# Mutating a minibinder against SdhE

The target is the FAD assembly factor SdhE from Alphaproteobacteria.

Target sequence: MDVRRKKLLFQSEHCGIRENDFLLGRFAERRLSSLSDEQLDRYELLLKESDNDIYNWVTGRVPVPERHDHDVMAALISFAKEF

Starting binder sequence: SVLEELLEALRNGRELEARHIILRDVLRRDPSGGSREFEREIREAARRGEMSEEEAERFLRFIREIREWLERKEREEREAARRAAAQ

Backbone model:
Amino acid sequence: MDVRRKKLLFQSEHCGIRENDFLLGRFAERRLSSLSDEQLDRYELLLKESDNDIYNWVTGRVPVPERHDHDVMAALISFAKEF
Amino acid sequence: SVLEELLEALRNGRELEARHIILRDVLRRDPSGGSREFEREIREAARRGEMSEEEAERFLRFIREIREWLERKEREEREAARRAAAQ
Repeated sequence: MDVRRKKLLFQSEHCGIRENDFLLGRFAERRLSSLSDEQLDRYELLLKESDNDIYNWVTGRVPVPERHDHDVMAALISFAKEF
Repeated sequence: SVLEELLEALRNGRELEARHIILRDVLRRDPSGGSREFEREIREAARRGEMSEEEAERFLRFIREIREWLERKEREEREAARRAAAQ
């Protein structure tokens, strides 16, 4: 895993609320290596949003805003549904 | 109860809400005792037919994954604190 992906993995695991550390940290662990550079750009922008907003979007409590309505968000939501 | 909220979400097909309920509950509970009680309630609900065996198995696996993740993160934090103190 390259330096960019390692940094994003660390960020995903240290979001600021434990719910996001779990959800995003596990997603990053399993999926970051397979994301394209453009998908990483989208993911990086998503990580800049507030912890509560990210959580509410991923769990379906609040509709996803159009700026994040893309393949990476869909993959994250799908990952959150996997048991 | 948390179980009643979970069953209501399932009856209405709200999968992400069901997972939210489980995640928040497990994160609130003491790992030594609280999540095991919820696990028993899930098994009982499946025995009573209030959820399918497949649903119950998936939720029990999810609870186990959250618990294992919490234990790992706690271990990592203790190790990091020890390294910082040793410097």

Every structure and every effect on binding described here is a computed prediction rather than a measurement.

## L16F

The starting binder is the first template, the design that is mutated and used for comparison. Its Leu16, in helix 2, rests against the target's Thr59, Ala80 and Lys81. Is L16F predicted to help, hurt or be neutral?

It comes out neutral, and the template stays. Phe16 keeps the target's Thr59 and Lys81 and trades Ala80 for Gly60, so the ring seems to fit without adding much.

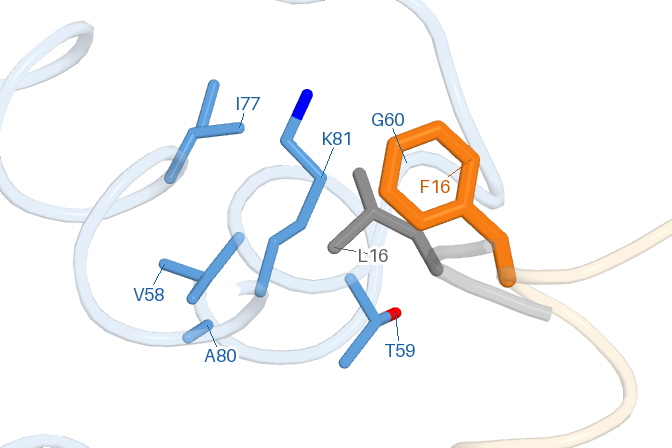
L16F beside the target's Thr59, Gly60, Ala80 and Lys81, with the old side chain gray, the new one orange and target residues blue. Each close-up shows one of several predicted models, with close polar atoms joined by dashes; the text follows the consensus of the predictions, so the two can differ.

## H20L

The binder's His20, in helix 2, hydrogen-bonds to the target's Tyr55 and Arg61 and touches Thr59. Is the modelled effect of H20L on affinity enhancing, neutral or detrimental?

It is neutral, and leucine is not adopted. Leu20 cannot form those hydrogen bonds and retains only the target's Thr59. The contacts do not explain why this costs so little.

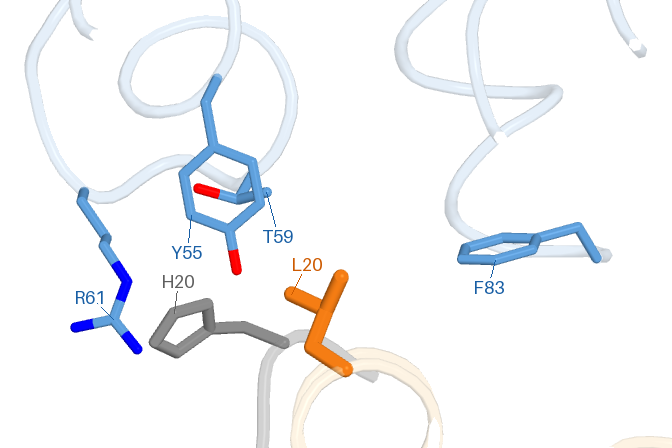
H20L with the target's Tyr55, Thr59 and Arg61.

## R72K

In helix 4, the binder's Arg72 forms a salt bridge with the target's Glu29. Would you expect R72K to make a weaker binder?

Not weaker, just equivalent in the prediction, so arginine stays. Lys72 only grazes the target's Glu29, but a positive charge near that acid may be enough.

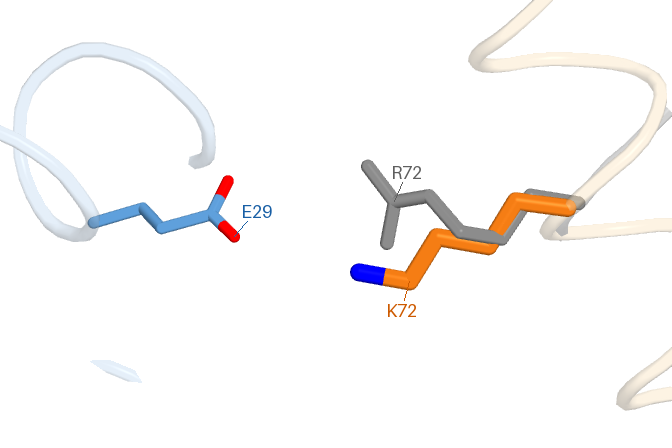
R72K with the target's Glu29.

## R19S+L23M

In helix 2, the binder's Arg19 lies against the target's Lys81 and Phe83, and its Leu23 against the target's Glu19, Phe22 and Leu23. Is the R19S+L23M variant predicted to bind more tightly than the template?

No, modelled binding is essentially unchanged, and neither mutation is kept. Ser19 retains only the target's Phe83, while Met23 keeps leucine's partners and adds Tyr55. Methionine plausibly fills the same hydrophobic role, though opposing effects could be cancelling.

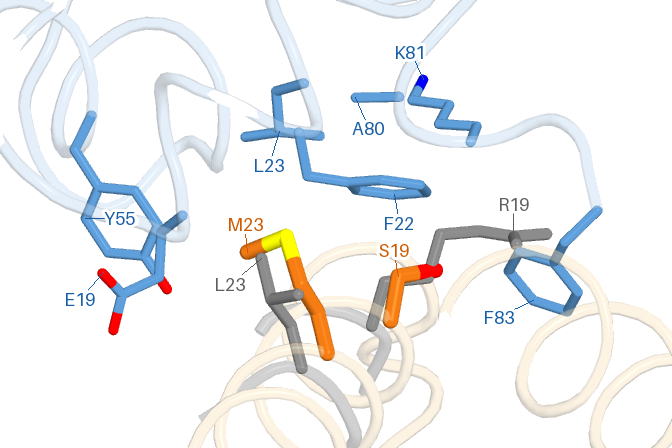
R19S+L23M with the target's Glu19, Phe22, Leu23, Tyr55, Lys81 and Phe83.

## R19Q+L27A

The binder's Arg19 touches the target's Lys81 and Phe83. Its Leu27, also in helix 2, contacts the target's Arg18 and Glu19, with a backbone hydrogen bond to Arg18. Does R19Q+L27A help, hurt or leave predicted binding alone?

It helps greatly, and this variant becomes the template. Gln19 gives up the target's Lys81, while Ala27 preserves leucine's contacts. In helix 4, the binder's Trp69 gains the target's Glu13 and Gly25, although binder Leu16 loses Thr59 and Ala80 on the target. Trimming bulk or removing a positive charge near the target's Lys81 may let the binder settle differently, but neither mutation can be credited alone.

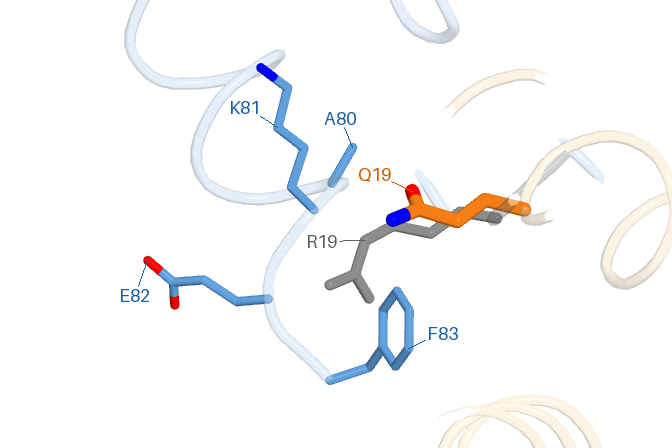
The R19Q mutation with the target's Ala80, Lys81, Glu82 and Phe83.

## H20L

In this template, the binder's His20 still hydrogen-bonds to the target's Tyr55 and Arg61. How would you classify the predicted effect of H20L here: enhancing, neutral or detrimental?

It is detrimental, so histidine stays. Leu20 touches only the target's Thr59, and the salt bridge from binder Glu17 to target Arg61 also disappears. That extra loss, absent from the earlier H20L variant, may explain the difference.

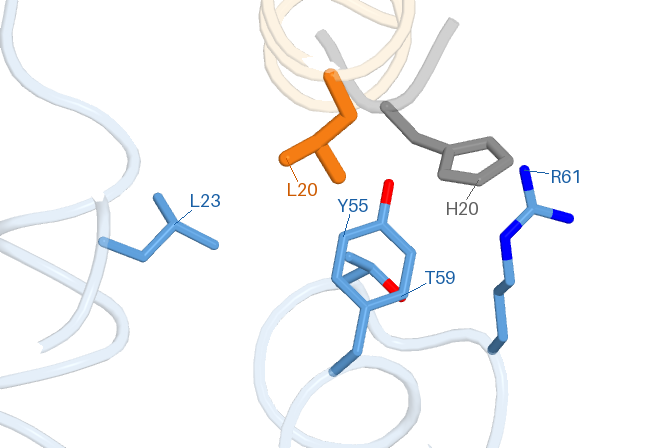
H20L with the target's Leu23, Tyr55, Thr59 and Arg61.

## R72H

The binder's Arg72 remains paired with the target's Glu29. Might R72H weaken predicted binding?

Yes, severely, and it is discarded. His72 has no lasting contact with the target, and the binder's Trp69 no longer lies against target Glu29. Unlike lysine, histidine is short and mostly uncharged, which suggests that this position needs a positive charge with reach.

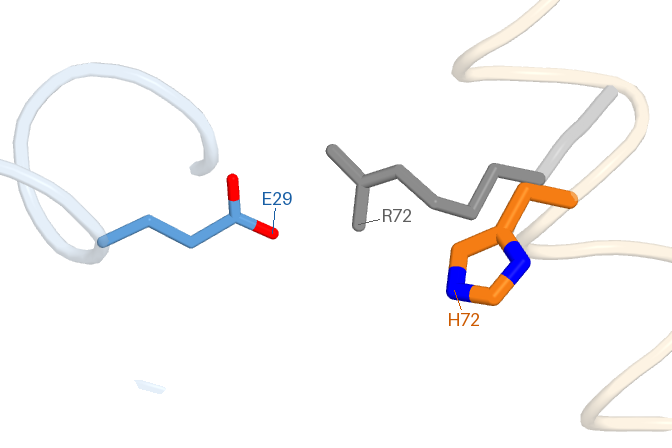
R72H with the target's Glu29.

## R72Y+K73R

Next to the binder's Arg72, which pairs with target Glu29, its Lys73 forms salt bridges with the target's Glu13 and Glu29. Is the R72Y+K73R variant expected to bind more tightly than the template?

No, predicted binding is far weaker, and the template stands. Tyr72 makes no consistent contact, Arg73 turns to the target's His14, and binder Trp69 loses its hydrogen bond to target Glu29. Leaving the target's acids without partners is a likely cause, though the two mutations cannot be separated.

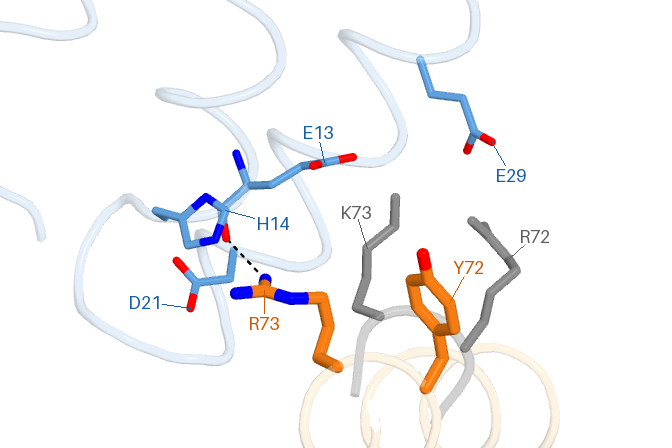
R72Y+K73R with the target's Glu13, His14, Asp21 and Glu29.

## W69D

The binder's Trp69, in helix 4, spreads over the target's Glu13, Asp21, Phe22, Gly25, Arg26 and Glu29, hydrogen-bonding to the last. How does W69D rate in the prediction: helpful, harmful or neutral?

It is very harmful and is dropped. The complex can no longer be modelled reliably, so new contacts are unknown. Aspartate probably fails by removing a broad ring and bringing negative charge to an acidic patch.

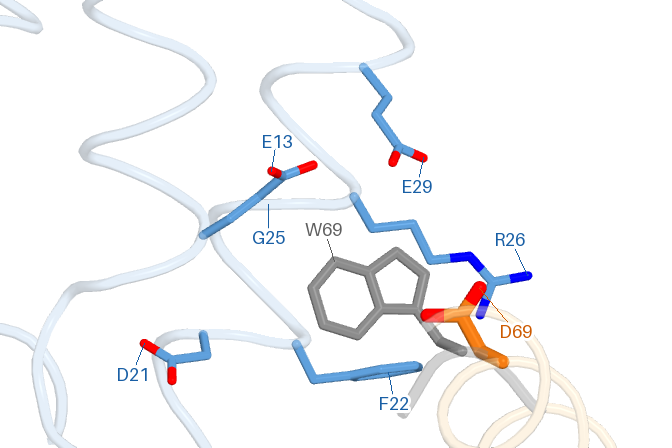
W69D with the target's Glu13, Asp21, Phe22, Gly25, Arg26 and Glu29.

## R24A+W69Y

The binder's Arg24, in helix 2, only brushes the target's Glu19, while its Trp69 covers the patch around target Phe22. Is R24A+W69Y enhancing, neutral or detrimental for computed affinity?

It is detrimental, and the template is retained. Ala24 stays marginal. Tyr69 keeps the target's Asp21, Phe22, Gly25 and Arg26 and hydrogen-bonds to the Asp21 backbone, but misses Glu13 and Glu29. The smaller ring may be responsible, though binder Glu17 also loses target Arg61, and R24A may contribute.

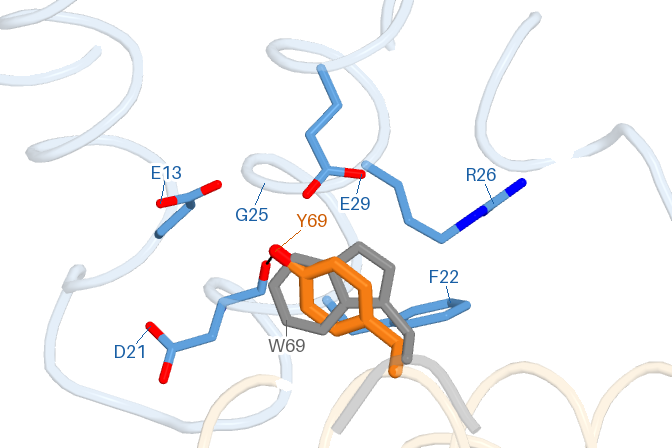
The W69Y mutation with the target's Glu13, Asp21, Phe22, Gly25, Arg26 and Glu29.

## E77D

Farther along helix 4, the binder's Glu77 hydrogen-bonds to the target's His14. Does E77D make the modelled binding weaker?

Not weaker but stronger in the prediction, and E77D joins R19Q+L27A in the template. Asp77 keeps the hydrogen bond and also nestles against the target's His14. The binder's Lys73 exchanges its salt bridges to target Glu13 and Glu29 for one to Asp21 and a hydrogen bond to the Glu13 backbone, while binder Arg28 pairs with target Glu19. The shorter acid may allow a closer fit.

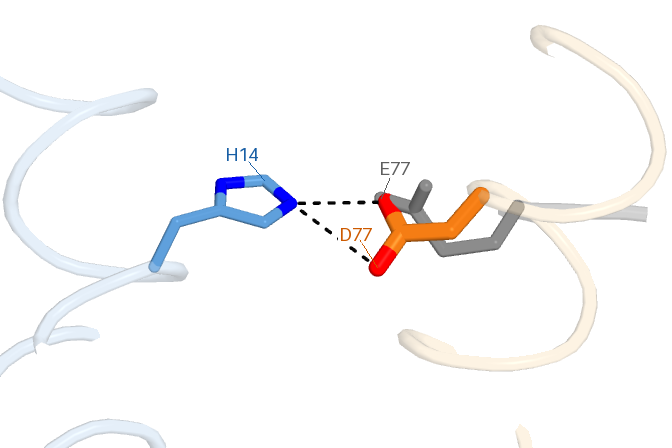
E77D with the target's His14.

## H20L

With Asp77 in place, the binder's His20 keeps its hydrogen bonds to the target's Tyr55 and Arg61. Is an H20L variant predicted to bind more tightly than this template?

No, predicted binding is weaker, and histidine remains. Leu20 reaches only the target's Thr59. Target Arg61 again loses binder Glu17 and now has the binder's positive Arg24 close by. His20 appears to support a polar network that matters more in these later templates.

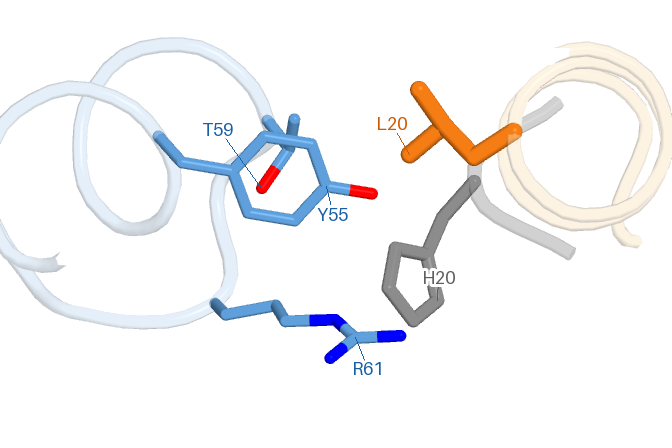
H20L with the target's Tyr55, Thr59 and Arg61.

## I66V+L70F

In helix 4, the binder's Ile66 sits against the target's Phe22, and its Leu70 against the target's Arg18. Is I66V+L70F expected to help, hurt or do neither?

It hurts, so neither mutation is kept. Val66 still meets the target's Phe22, and Phe70 adds Asp21 and Phe22 to Arg18. However, binder Lys73 reverts to its earlier partners, and binder Asp77 loses its hydrogen bond to target His14. The redistributed bulk may disturb these polar contacts.

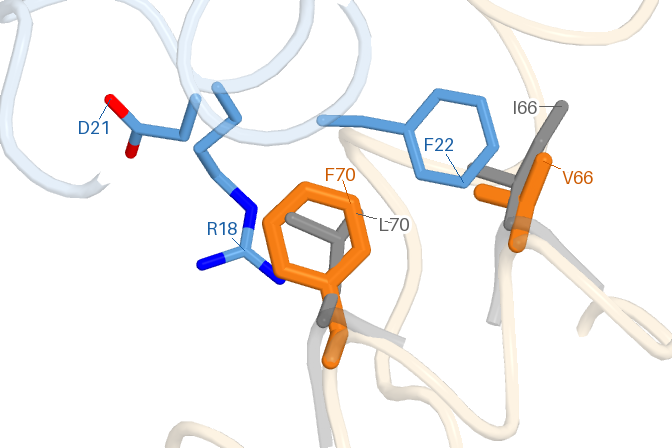
I66V+L70F with the target's Arg18, Asp21 and Phe22.

## L16F

The binder's Leu16 now touches only the target's Lys81. Would you class the modelled effect of L16F as enhancing, neutral or detrimental?

It is neutral again, and leucine stays. Phe16 adds the target's Thr59, and binder Gln19 gains a hydrogen bond to the backbone of target Lys81. Extra contact at this edge seems to count for little.

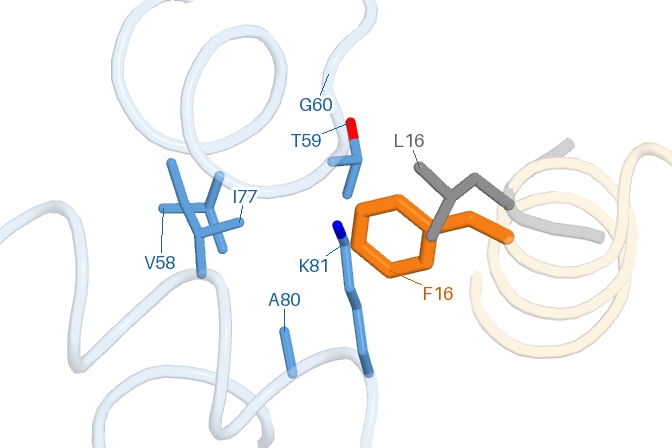
L16F with the target's Thr59, Gly60, Ala80 and Lys81.

## K73P

The binder's Lys73 forms a salt bridge with the target's Asp21 and hydrogen-bonds to the backbone of target Glu13. Would K73P be predicted to weaken the binder?

Yes, it is predicted to be far weaker and is set aside. Pro73 makes no stable target contact, and the binder's Trp69, Glu74 and Asp77 lose their polar links to the target's Glu29, Arg18 and His14, respectively. New contacts from binder Glu74 and Arg75 do not compensate. Proline removes the charge and probably distorts helix 4.

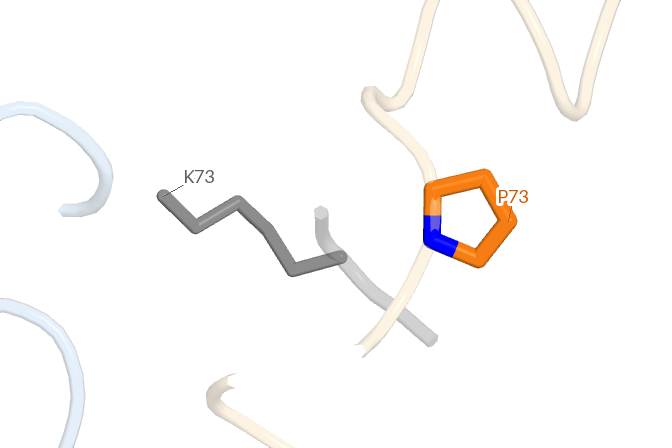
K73P, with the old binder laid onto the new pose and no target residue near enough to draw.

## L70E+E74D

Two binder residues in helix 4 share the target's Arg18: Leu70 leans on it, and Glu74 forms a salt bridge with it. Does the L70E+E74D variant bind more tightly than the template in the model?

No, modelled binding is much weaker, and the template holds. Glu70 takes over the salt bridge, Asp74 loses touch with the target, and binder Lys73 loses its polar links to target Glu13 and Asp21. The relocated bridge apparently cannot replace hydrophobic contact plus a longer acid.

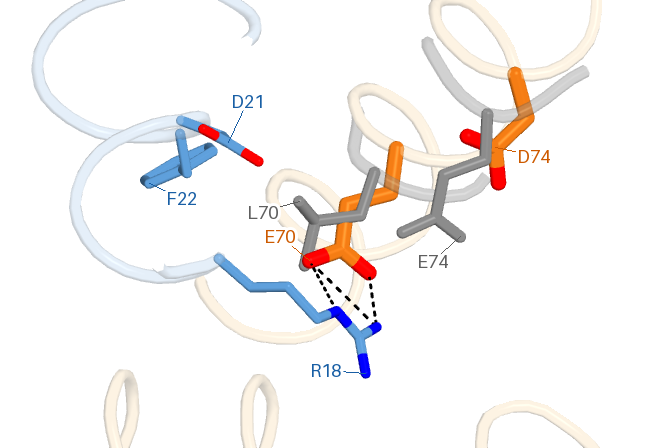
L70E+E74D with the target's Arg18, Asp21 and Phe22.

## Q19Y+L23S

The binder's Gln19 just skims the target's Ala80, Lys81 and Phe83, while its Leu23 fits against the target's Glu19, Phe22 and Leu23. Should Q19Y+L23S help, hurt or be neutral for predicted binding?

It hurts badly and is not carried forward. No trustworthy arrangement of the complex emerges. Serine may leave a hydrophobic site unfilled that methionine could occupy, or tyrosine may crowd position 19.

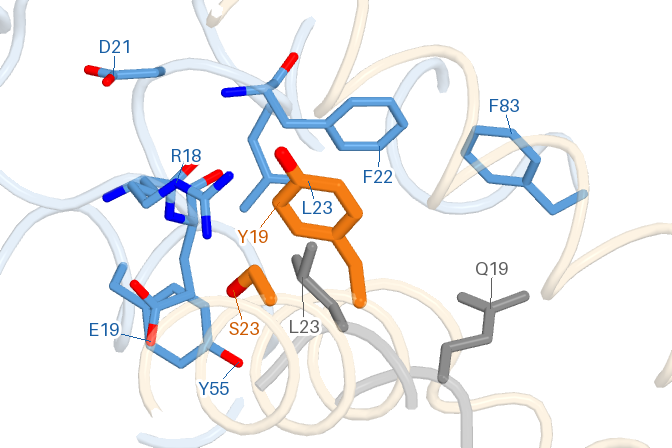
Q19Y+L23S, laid onto the earlier design's pose, with the target's Glu19, Phe22, Leu23, Tyr55 and Phe83.

## A46G

The binder's Ala46, in helix 3, has no regular contact with the target. Is A46G enhancing, neutral or detrimental for predicted affinity?

It is neutral, and alanine stays. Gly46 makes no such contact either. Glycine can loosen a helix, but no cost shows here.

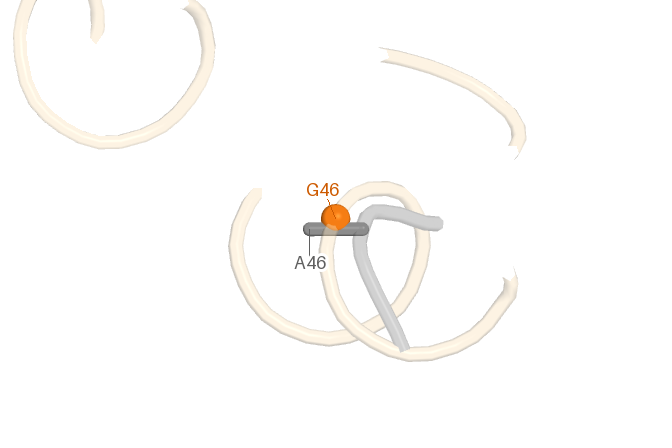
A46G, with no target residue close enough to draw.

## I66F+W69I

The binder's Ile66 and Trp69 both touch the target's Phe22, with Trp69 extending to Glu13 and Glu29 on the target. Might I66F+W69I make a weaker binder in the model?

Yes, the prediction is far weaker, and the template is unchanged. The binder cannot be placed with confidence. Losing tryptophan's flat surface would fit the other variants at position 69, although Phe66 could also clash.

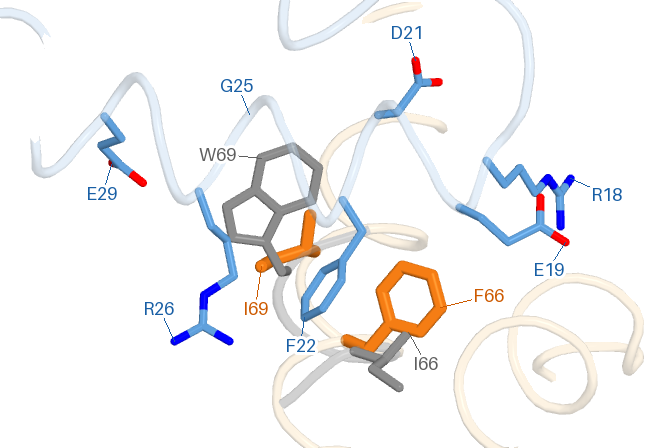
I66F+W69I with the target's Arg18, Asp21, Phe22, Gly25, Arg26 and Glu29.

## What SdhE wants from a binder

The best design carries R19Q+L27A+E77D. It has a confidently modelled interface and is predicted to bind far better than the starting binder.

Final binder sequence: SVLEELLEALRNGRELEAQHIILRDVARRDPSGGSREFEREIREAARRGEMSEEEAERFLRFIREIREWLERKEREDREAARRAAAQ

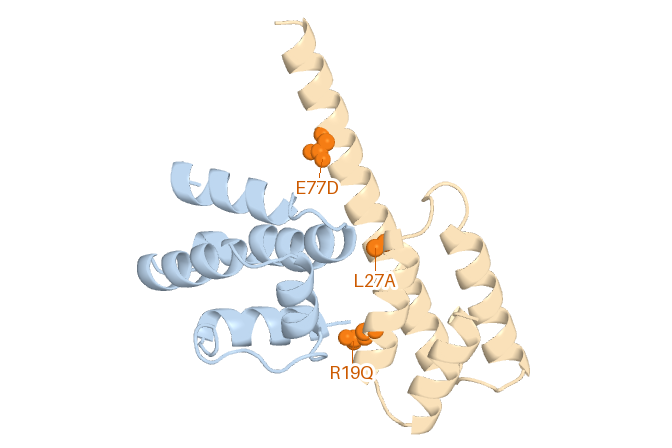
The final complex, with the target pale blue, the binder pale orange and side chains that differ from the start as orange spheres.

The predictions favor a hydrophobic center around the target's Phe22, supplied by the binder's Leu23, Phe62, Ile66 and Trp69. Every variant that replaces Trp69 fares worse. Methionine appears acceptable at binder position 23, and glutamine at 19 with alanine at 27 is favored as a pair.

Around that center, they favor matched polar partners. Binder position 72 suits arginine or lysine facing target Glu29, and Lys73 serves target Glu13 and Asp21. The binder's Leu70 and Glu74 hold target Arg18, and aspartate at binder position 77 suits target His14 better than glutamate does. In the improved templates, binder His20 is worth keeping for target Tyr55 and Arg61, alongside binder Glu17.

The modelled results argue against shrinking Trp69, removing the charge at 72, putting proline at 73, or adopting the pairs Q19Y+L23S, I66V+L70F and L70E+E74D. Binder positions 16 and 46 tolerate the mutations tried but offer no predicted gain.